The binder covers a largely helical surface of its target, where a patch of nonpolar and aromatic side chains gives way to a stretch rich in charged ones. The target is an aminoacyl-tRNA synthetase class I anticodon-binding domain-containing protein from Actinomycetota.

The target sequence, possibly a single domain of that protein, is: MSRDELLERFSLERVGASPATFDYDKLDWMNGVYLRGLDPVEYADRLLAHLREQGYDWPEELVRDAAPLVQEKISRLGDFPAFAGFLFGDVEPDRGLLDPDVLESAADALEAVEPFETEQIEAALKSLCDRLGLKPRQAFQPIRVAVTGSKVSPGLYESLALLGRDESLVRLRRAAAARL

The starting design, a 67-residue minibinder of two helices joined by a loop, is: SMSPKEKREMIALLSRMLSNLKKKKGRYITKLSESDDDFEADDLSDMIQILKDDIQFVLDALKEVKQ

Co-folded model of the target and the binder:
Amino acid sequence: MSRDELLERFSLERVGASPATFDYDKLDWMNGVYLRGLDPVEYADRLLAHLREQGYDWPEELVRDAAPLVQEKISRLGDFPAFAGFLFGDVEPDRGLLDPDVLESAADALEAVEPFETEQIEAALKSLCDRLGLKPRQAFQPIRVAVTGSKVSPGLYESLALLGRDESLVRLRRAAAARL
Amino acid sequence: SMSPKEKREMIALLSRMLSNLKKKKGRYITKLSESDDDFEADDLSDMIQILKDDIQFVLDALKEVKQ
Repeated sequence: MSRDELLERFSLERVGASPATFDYDKLDWMNGVYLRGLDPVEYADRLLAHLREQGYDWPEELVRDAAPLVQEKISRLGDFPAFAGFLFGDVEPDRGLLDPDVLESAADALEAVEPFETEQIEAALKSLCDRLGLKPRQAFQPIRVAVTGSKVSPGLYESLALLGRDESLVRLRRAAAARL
Repeated sequence: SMSPKEKREMIALLSRMLSNLKKKKGRYITKLSESDDDFEADDLSDMIQILKDDIQFVLDALKEVKQ
């Protein structure tokens, strides 16, 4: 059973619609259900194949490591470049969403993390929140924007781990300096 | 107008999807129960709700195919 057969079958039966009344939001939702239901390995294989077909020359290992972070977050494989492209290229964060004091403190906290992995990153950033007297939501938005370029991204701790210490620190400190 | 073969293939696909969605939801529920981070808990709660809706969709599709 192909993805296209599934989508066609349930789209037509559920909406009963002519082409003039086609609901693109519902089709995206149905496509998302299919993709979220794939085995993780199969999902990653399809994601990598799709990116190659679209002309992206991104490292296979990093794409496969990122796939679990996006499988529940995007409805189409084609959304991956906009959603997770920060892992493969530089970002330009909105300066109005940055907080230099938080970003410098985060960079300092993350510099000492060893190993630079999700659990240790989480502990360091939670400790940072306590030290600053901030809730995670208040502290993590500037960090997320500085590192990923967006308020909406994969999980923050996992994103930092995949990006790596050096690139994470560069982005945090550069964003702090840009805000002045 | 699915053939009997196509119906069996659809049921097999939907059943595999259902199994995968349930496993993933269970893992996220466990992670949520261990979380003490509001941001992480909100994110996990959102993912769990998406998976609940997906599971219901797949269950409804299975019922329809088996009619």

All structures and outcomes here are computer predictions, with binding judged by a model's scoring of the interface rather than by measurement.

What does S45T, in the binder's second helix, do? It is predicted to be neutral. Neither serine nor threonine keeps a steady contact with the target, so the added methyl group has no obvious partner. Elsewhere, binder E6 and L13 pick up contacts with target L6 and L7, respectively, to no clear benefit. The starting design stays.

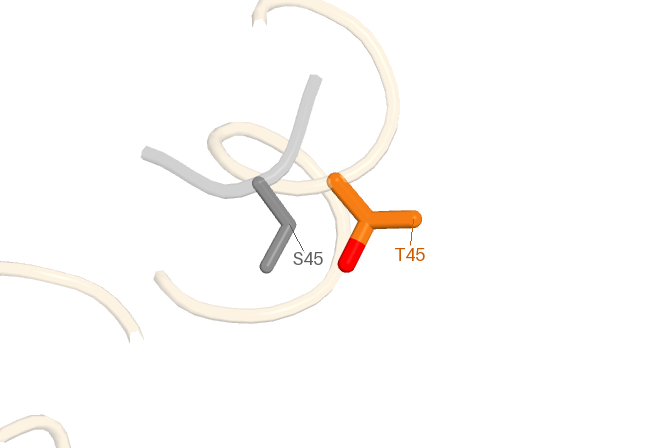
S45T is shown with the old side chain in gray and the new in orange; target residues, blue in the close-ups, are too distant to appear here. These views use one predicted model apiece and draw its polar contacts as dashes; a bond that most other predictions lack is treated as absent in the text.

How does V58S, further along that helix, fare? The calculation disfavors it. The valine only grazes target V33, yet with serine the model cannot place the binder with confidence. So slight a contact hardly explains the result; perhaps the valine helps hold the binder's helices together, a job ill suited to a small polar residue.

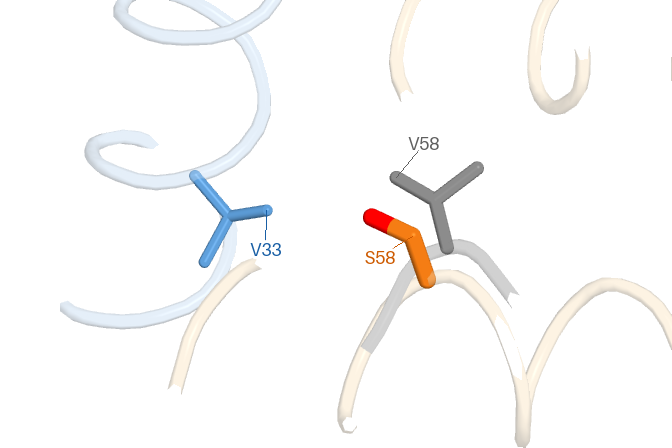
V58S is shown beside target V33.

What about M17I, in the first helix? It comes out behind in the prediction. The methionine lies against target L6, V33, Y34 and G37, whereas the isoleucine variant has no reliable bound position. Both are hydrophobic, so shape is the likely issue: a long, flexible chain can reach where a shorter one, branched near the backbone, cannot.

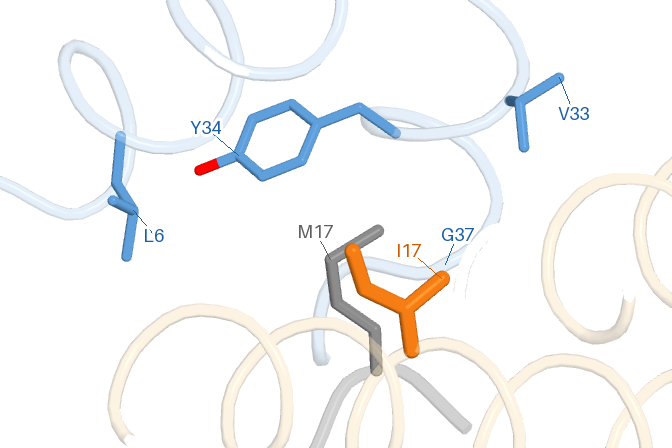
M17I is shown among target L6, V33, Y34 and G37.

Where does F57M, in the second helix, leave the design? Predicted affinity is lower. The phenylalanine rests against target R14, W29, M30 and V33, and with methionine the arrangement of the complex becomes uncertain. A broad, rigid ring probably fills this patch better than a slender chain.

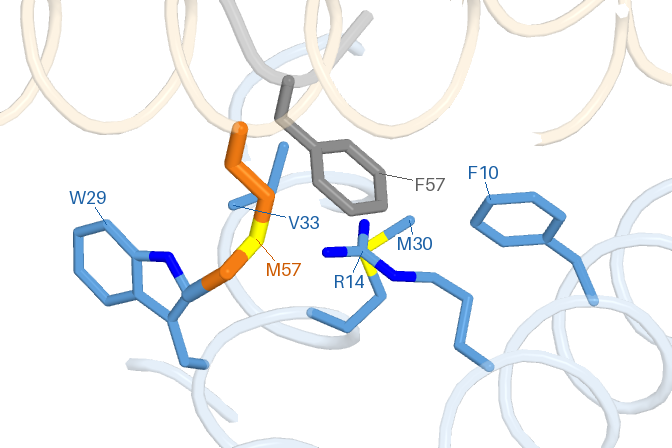
F57M is shown with target F10, R14, W29, M30 and V33.

What happens with L13F, in the first helix? It is inferior by the score. The leucine sits against target M1 and Y34, and no dependable placement emerges with phenylalanine. The ring may be too bulky or too flat for the space.

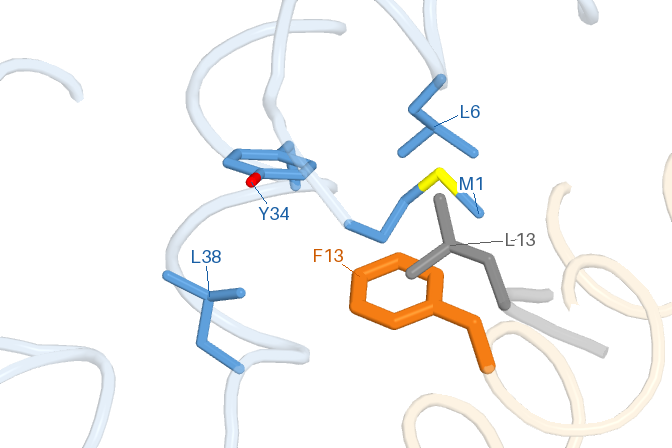
L13F is shown near target M1, L6, Y34 and L38.

And L13A, at the same position? This change is predicted to be deleterious, and again the binder's placement is unsure. Alanine is presumably too short to reach target M1 and Y34. Together, the two rounds suggest that the site suits a medium-sized aliphatic side chain. The starting sequence is still the best design so far.

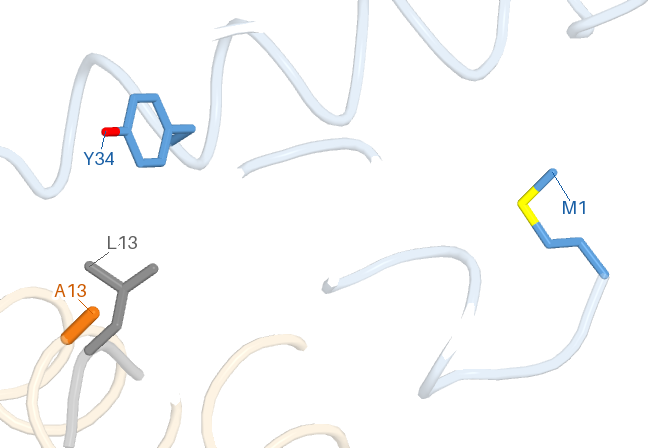
L13A is shown with target M1 and Y34.

What comes of K24R+D42E, one change in each helix? The pair is favored by the calculation. Like the lysine, R24 hydrogen-bonds to target Q71 and forms a salt bridge with target E72, but it adds hydrogen bonds to the backbone of target R36 and L38. Position 42 only brushes target R137, before and after, while binder D43 and M47 lose touch with target K73. Arginine's extra hydrogen-bond donors are a plausible cause, but neither change is tested alone. Both are carried forward.

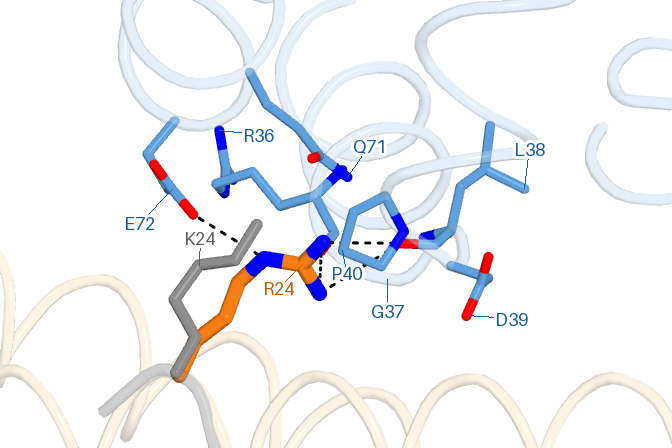
K24R is shown with target residues including R36, L38, Q71 and E72.

How does the design respond to R27M, in the first helix? It comes out ahead in the prediction and becomes the best design so far. Neither side chain holds a contact with the target, although binder D43 regains its salt bridge with target K73. The effect may be indirect, as no contact at position 27 explains it.

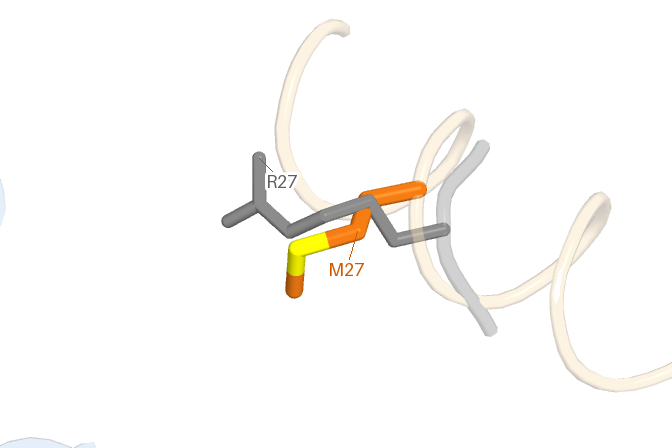
R27M is shown with no target residue near enough to draw.

What is the effect of D54S, in the second helix? Predicted affinity is higher, and the change is kept. Serine stays against target V33 and replaces the aspartate's salt bridge to target R36 with a hydrogen bond. Binder N20 gains contact with target G37 and a hydrogen bond to target D39, while binder R24 trades a backbone hydrogen bond to target R36 for one to target P68. A small neutral group may be easier than a charge to bury beside a valine, which could outweigh the lost salt bridge.

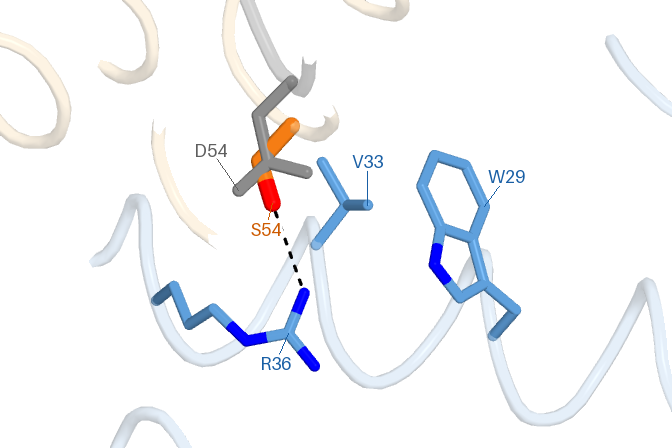
D54S is shown with target W29, V33 and R36.

What does R24Y bring to the first helix? It is strongly disfavored by the calculation. The arginine lies along target Q71, hydrogen-bonds to it and to the backbone of target P68, and pairs with the charge of target E72. With tyrosine, the model finds no convincing way to seat the binder. An uncharged ring with one hydroxyl probably cannot sustain that network, and R24 stays.

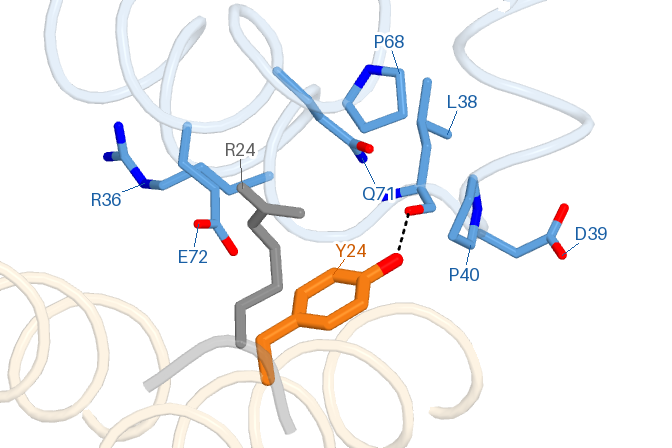
R24Y is shown with target residues including P68, Q71 and E72.

How does L21I, a turn earlier, compare? The prediction is about level, so leucine remains. Both isomers lean on target R36 and G37, suggesting some tolerance of shape here. Binder L13 gains contact with target R3 and binder M10 loses target M1 and R9, among other shifts with no clear net effect.

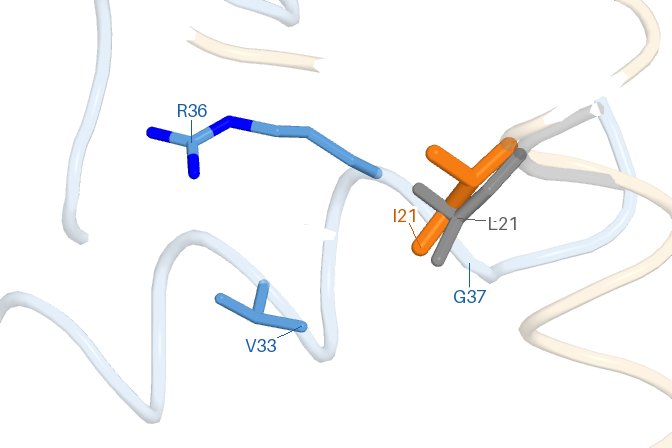
L21I is shown beside target V33, R36 and G37.

What follows from Y28Q, later in the first helix? It is neither superior nor inferior by the score, and is not adopted. The tyrosine rests on target E72 and hydrogen-bonds to it, while glutamine scarcely reaches it. That bond seems to add little, perhaps because water can serve as well.

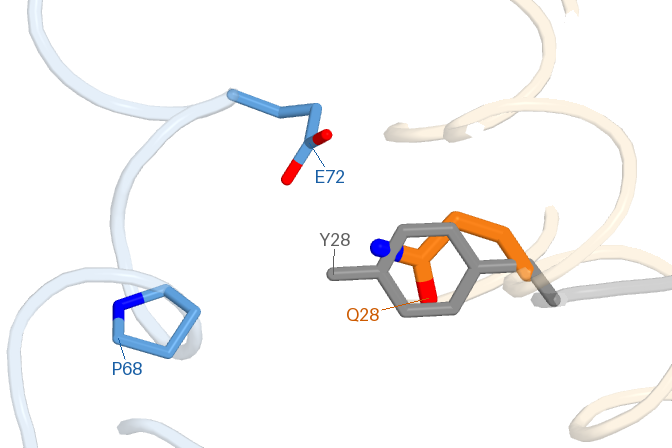
Y28Q is shown with target P68 and E72.

Back at position 21, what does L21M do? Predicted affinity is about the same, and leucine is retained. Methionine also meets target R36 and G37. Nearby, binder R24 recovers its hydrogen bond to the backbone of target R36, while binder N20 loses its own to target D39. Several nonpolar side chains of similar size appear interchangeable here.

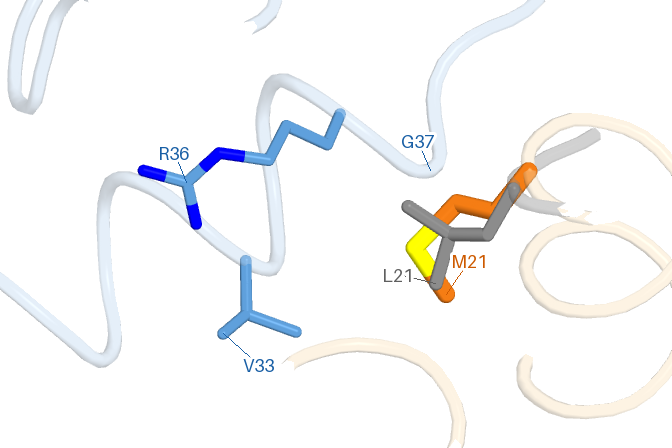
L21M is shown against target V33, R36 and G37.

How does L21Q+D36L, in the first helix and the loop, turn out? It falls far behind in the prediction and is dropped. Glutamine keeps the contacts with target R36 and G37 and adds a hydrogen bond to the backbone of target V33. In the loop, binder D36 forms a salt bridge with target K126, though near the like charge of target E122; leucine merely skims target K126 and P136. Binder N20, R24 and D38 also lose hydrogen bonds. The cost could come from burying a polar amide, from loosening the loop, or from both; this round cannot separate them.

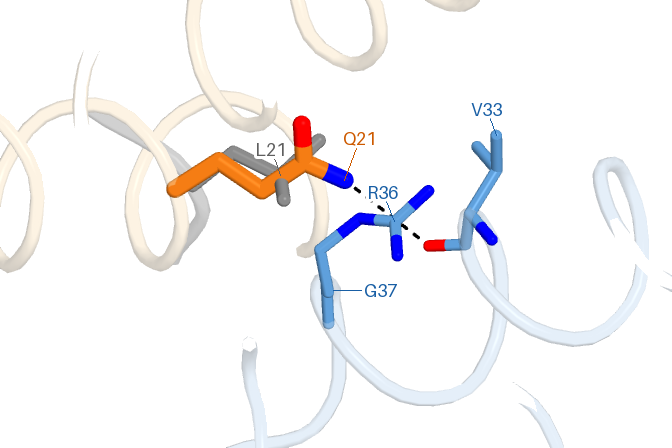
L21Q is shown with target V33, R36 and G37.

What about F57L, in the second helix? It is inferior by the score, so phenylalanine stays. In the best design so far, the ring contacts target F10, W29, M30 and V33, while leucine keeps only F10 and V33. Binder I50 and D53 gain contact with target W29 but evidently do not compensate. As with methionine, hydrophobicity alone seems insufficient.

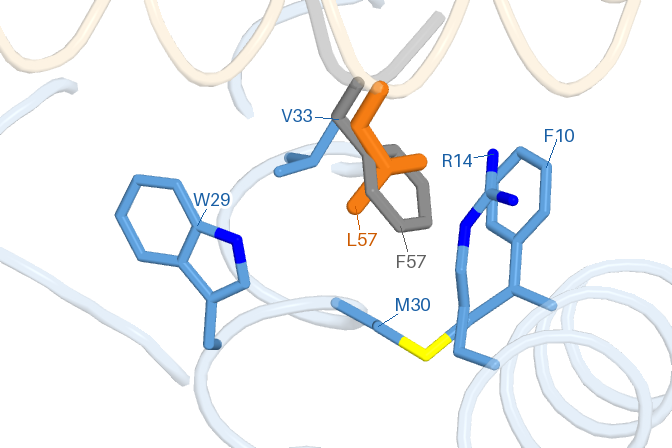
F57L is shown among target F10, R14, W29, M30 and V33.

What results from E9W, early in the first helix? It is predicted to be neutral and is not kept. The glutamate hardly reaches target M1, whereas tryptophan lies against target R3 and L6. However, binder M2 loses target R9 and binder M17 loses target L6, so the large ring may simply exchange old contacts for new.

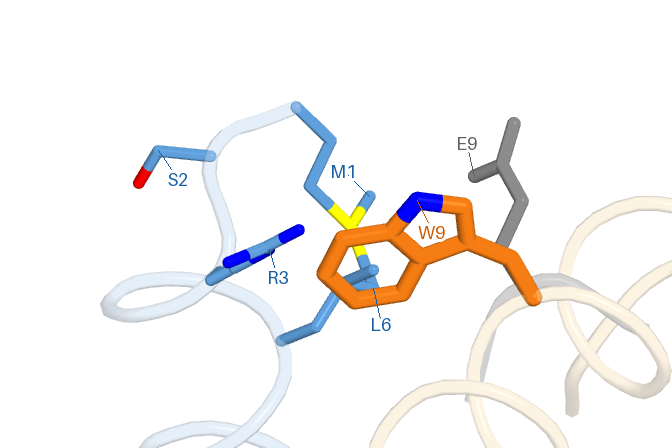
E9W is shown near target M1, S2, R3 and L6.

The best design overall carries K24R+R27M+D42E+D54S and comes out far ahead of the start in the prediction, with a confidently modelled interface. Its sequence is: SMSPKEKREMIALLSRMLSNLKKRKGMYITKLSESDDDFEAEDLSDMIQILKDSIQFVLDALKEVKQ

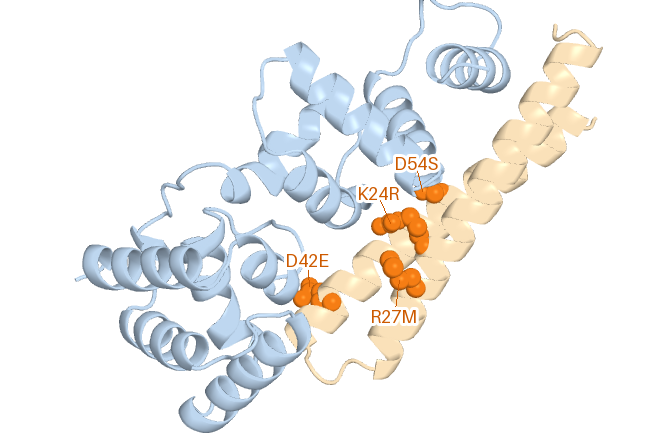
The whole final complex is shown with the target in pale blue, the binder in pale orange and the side chains that differ from the start as orange spheres.

Against the target's nonpolar patch, the predictions favor hydrophobic side chains of particular shapes: a medium-sized leucine at binder position 13, a flexible methionine at 17 and an aromatic ring at 57, with valine preferred to serine at 58. Position 21 is more forgiving, accepting leucine, isoleucine or methionine.

On the polar side, they favor arginine at binder position 24, where it reaches target Q71, E72 and nearby backbone, and a small neutral hydrogen-bonding residue at 54, beside target V33 and R36. Methionine is preferred to arginine at 27, for no evident reason in its contacts. In the final model, binder D36 and E42 form salt bridges with target K126 and R137, respectively, and binder F39 nestles against the target helix bearing F140, though none is tested alone.

The predictions argue against resizing binder position 13, branching 17 near the backbone, removing the ring at 57, placing tyrosine at 24, or combining a polar 21 with a nonpolar 36. Extra contacts, like those of tryptophan at 9, do not by themselves raise predicted affinity.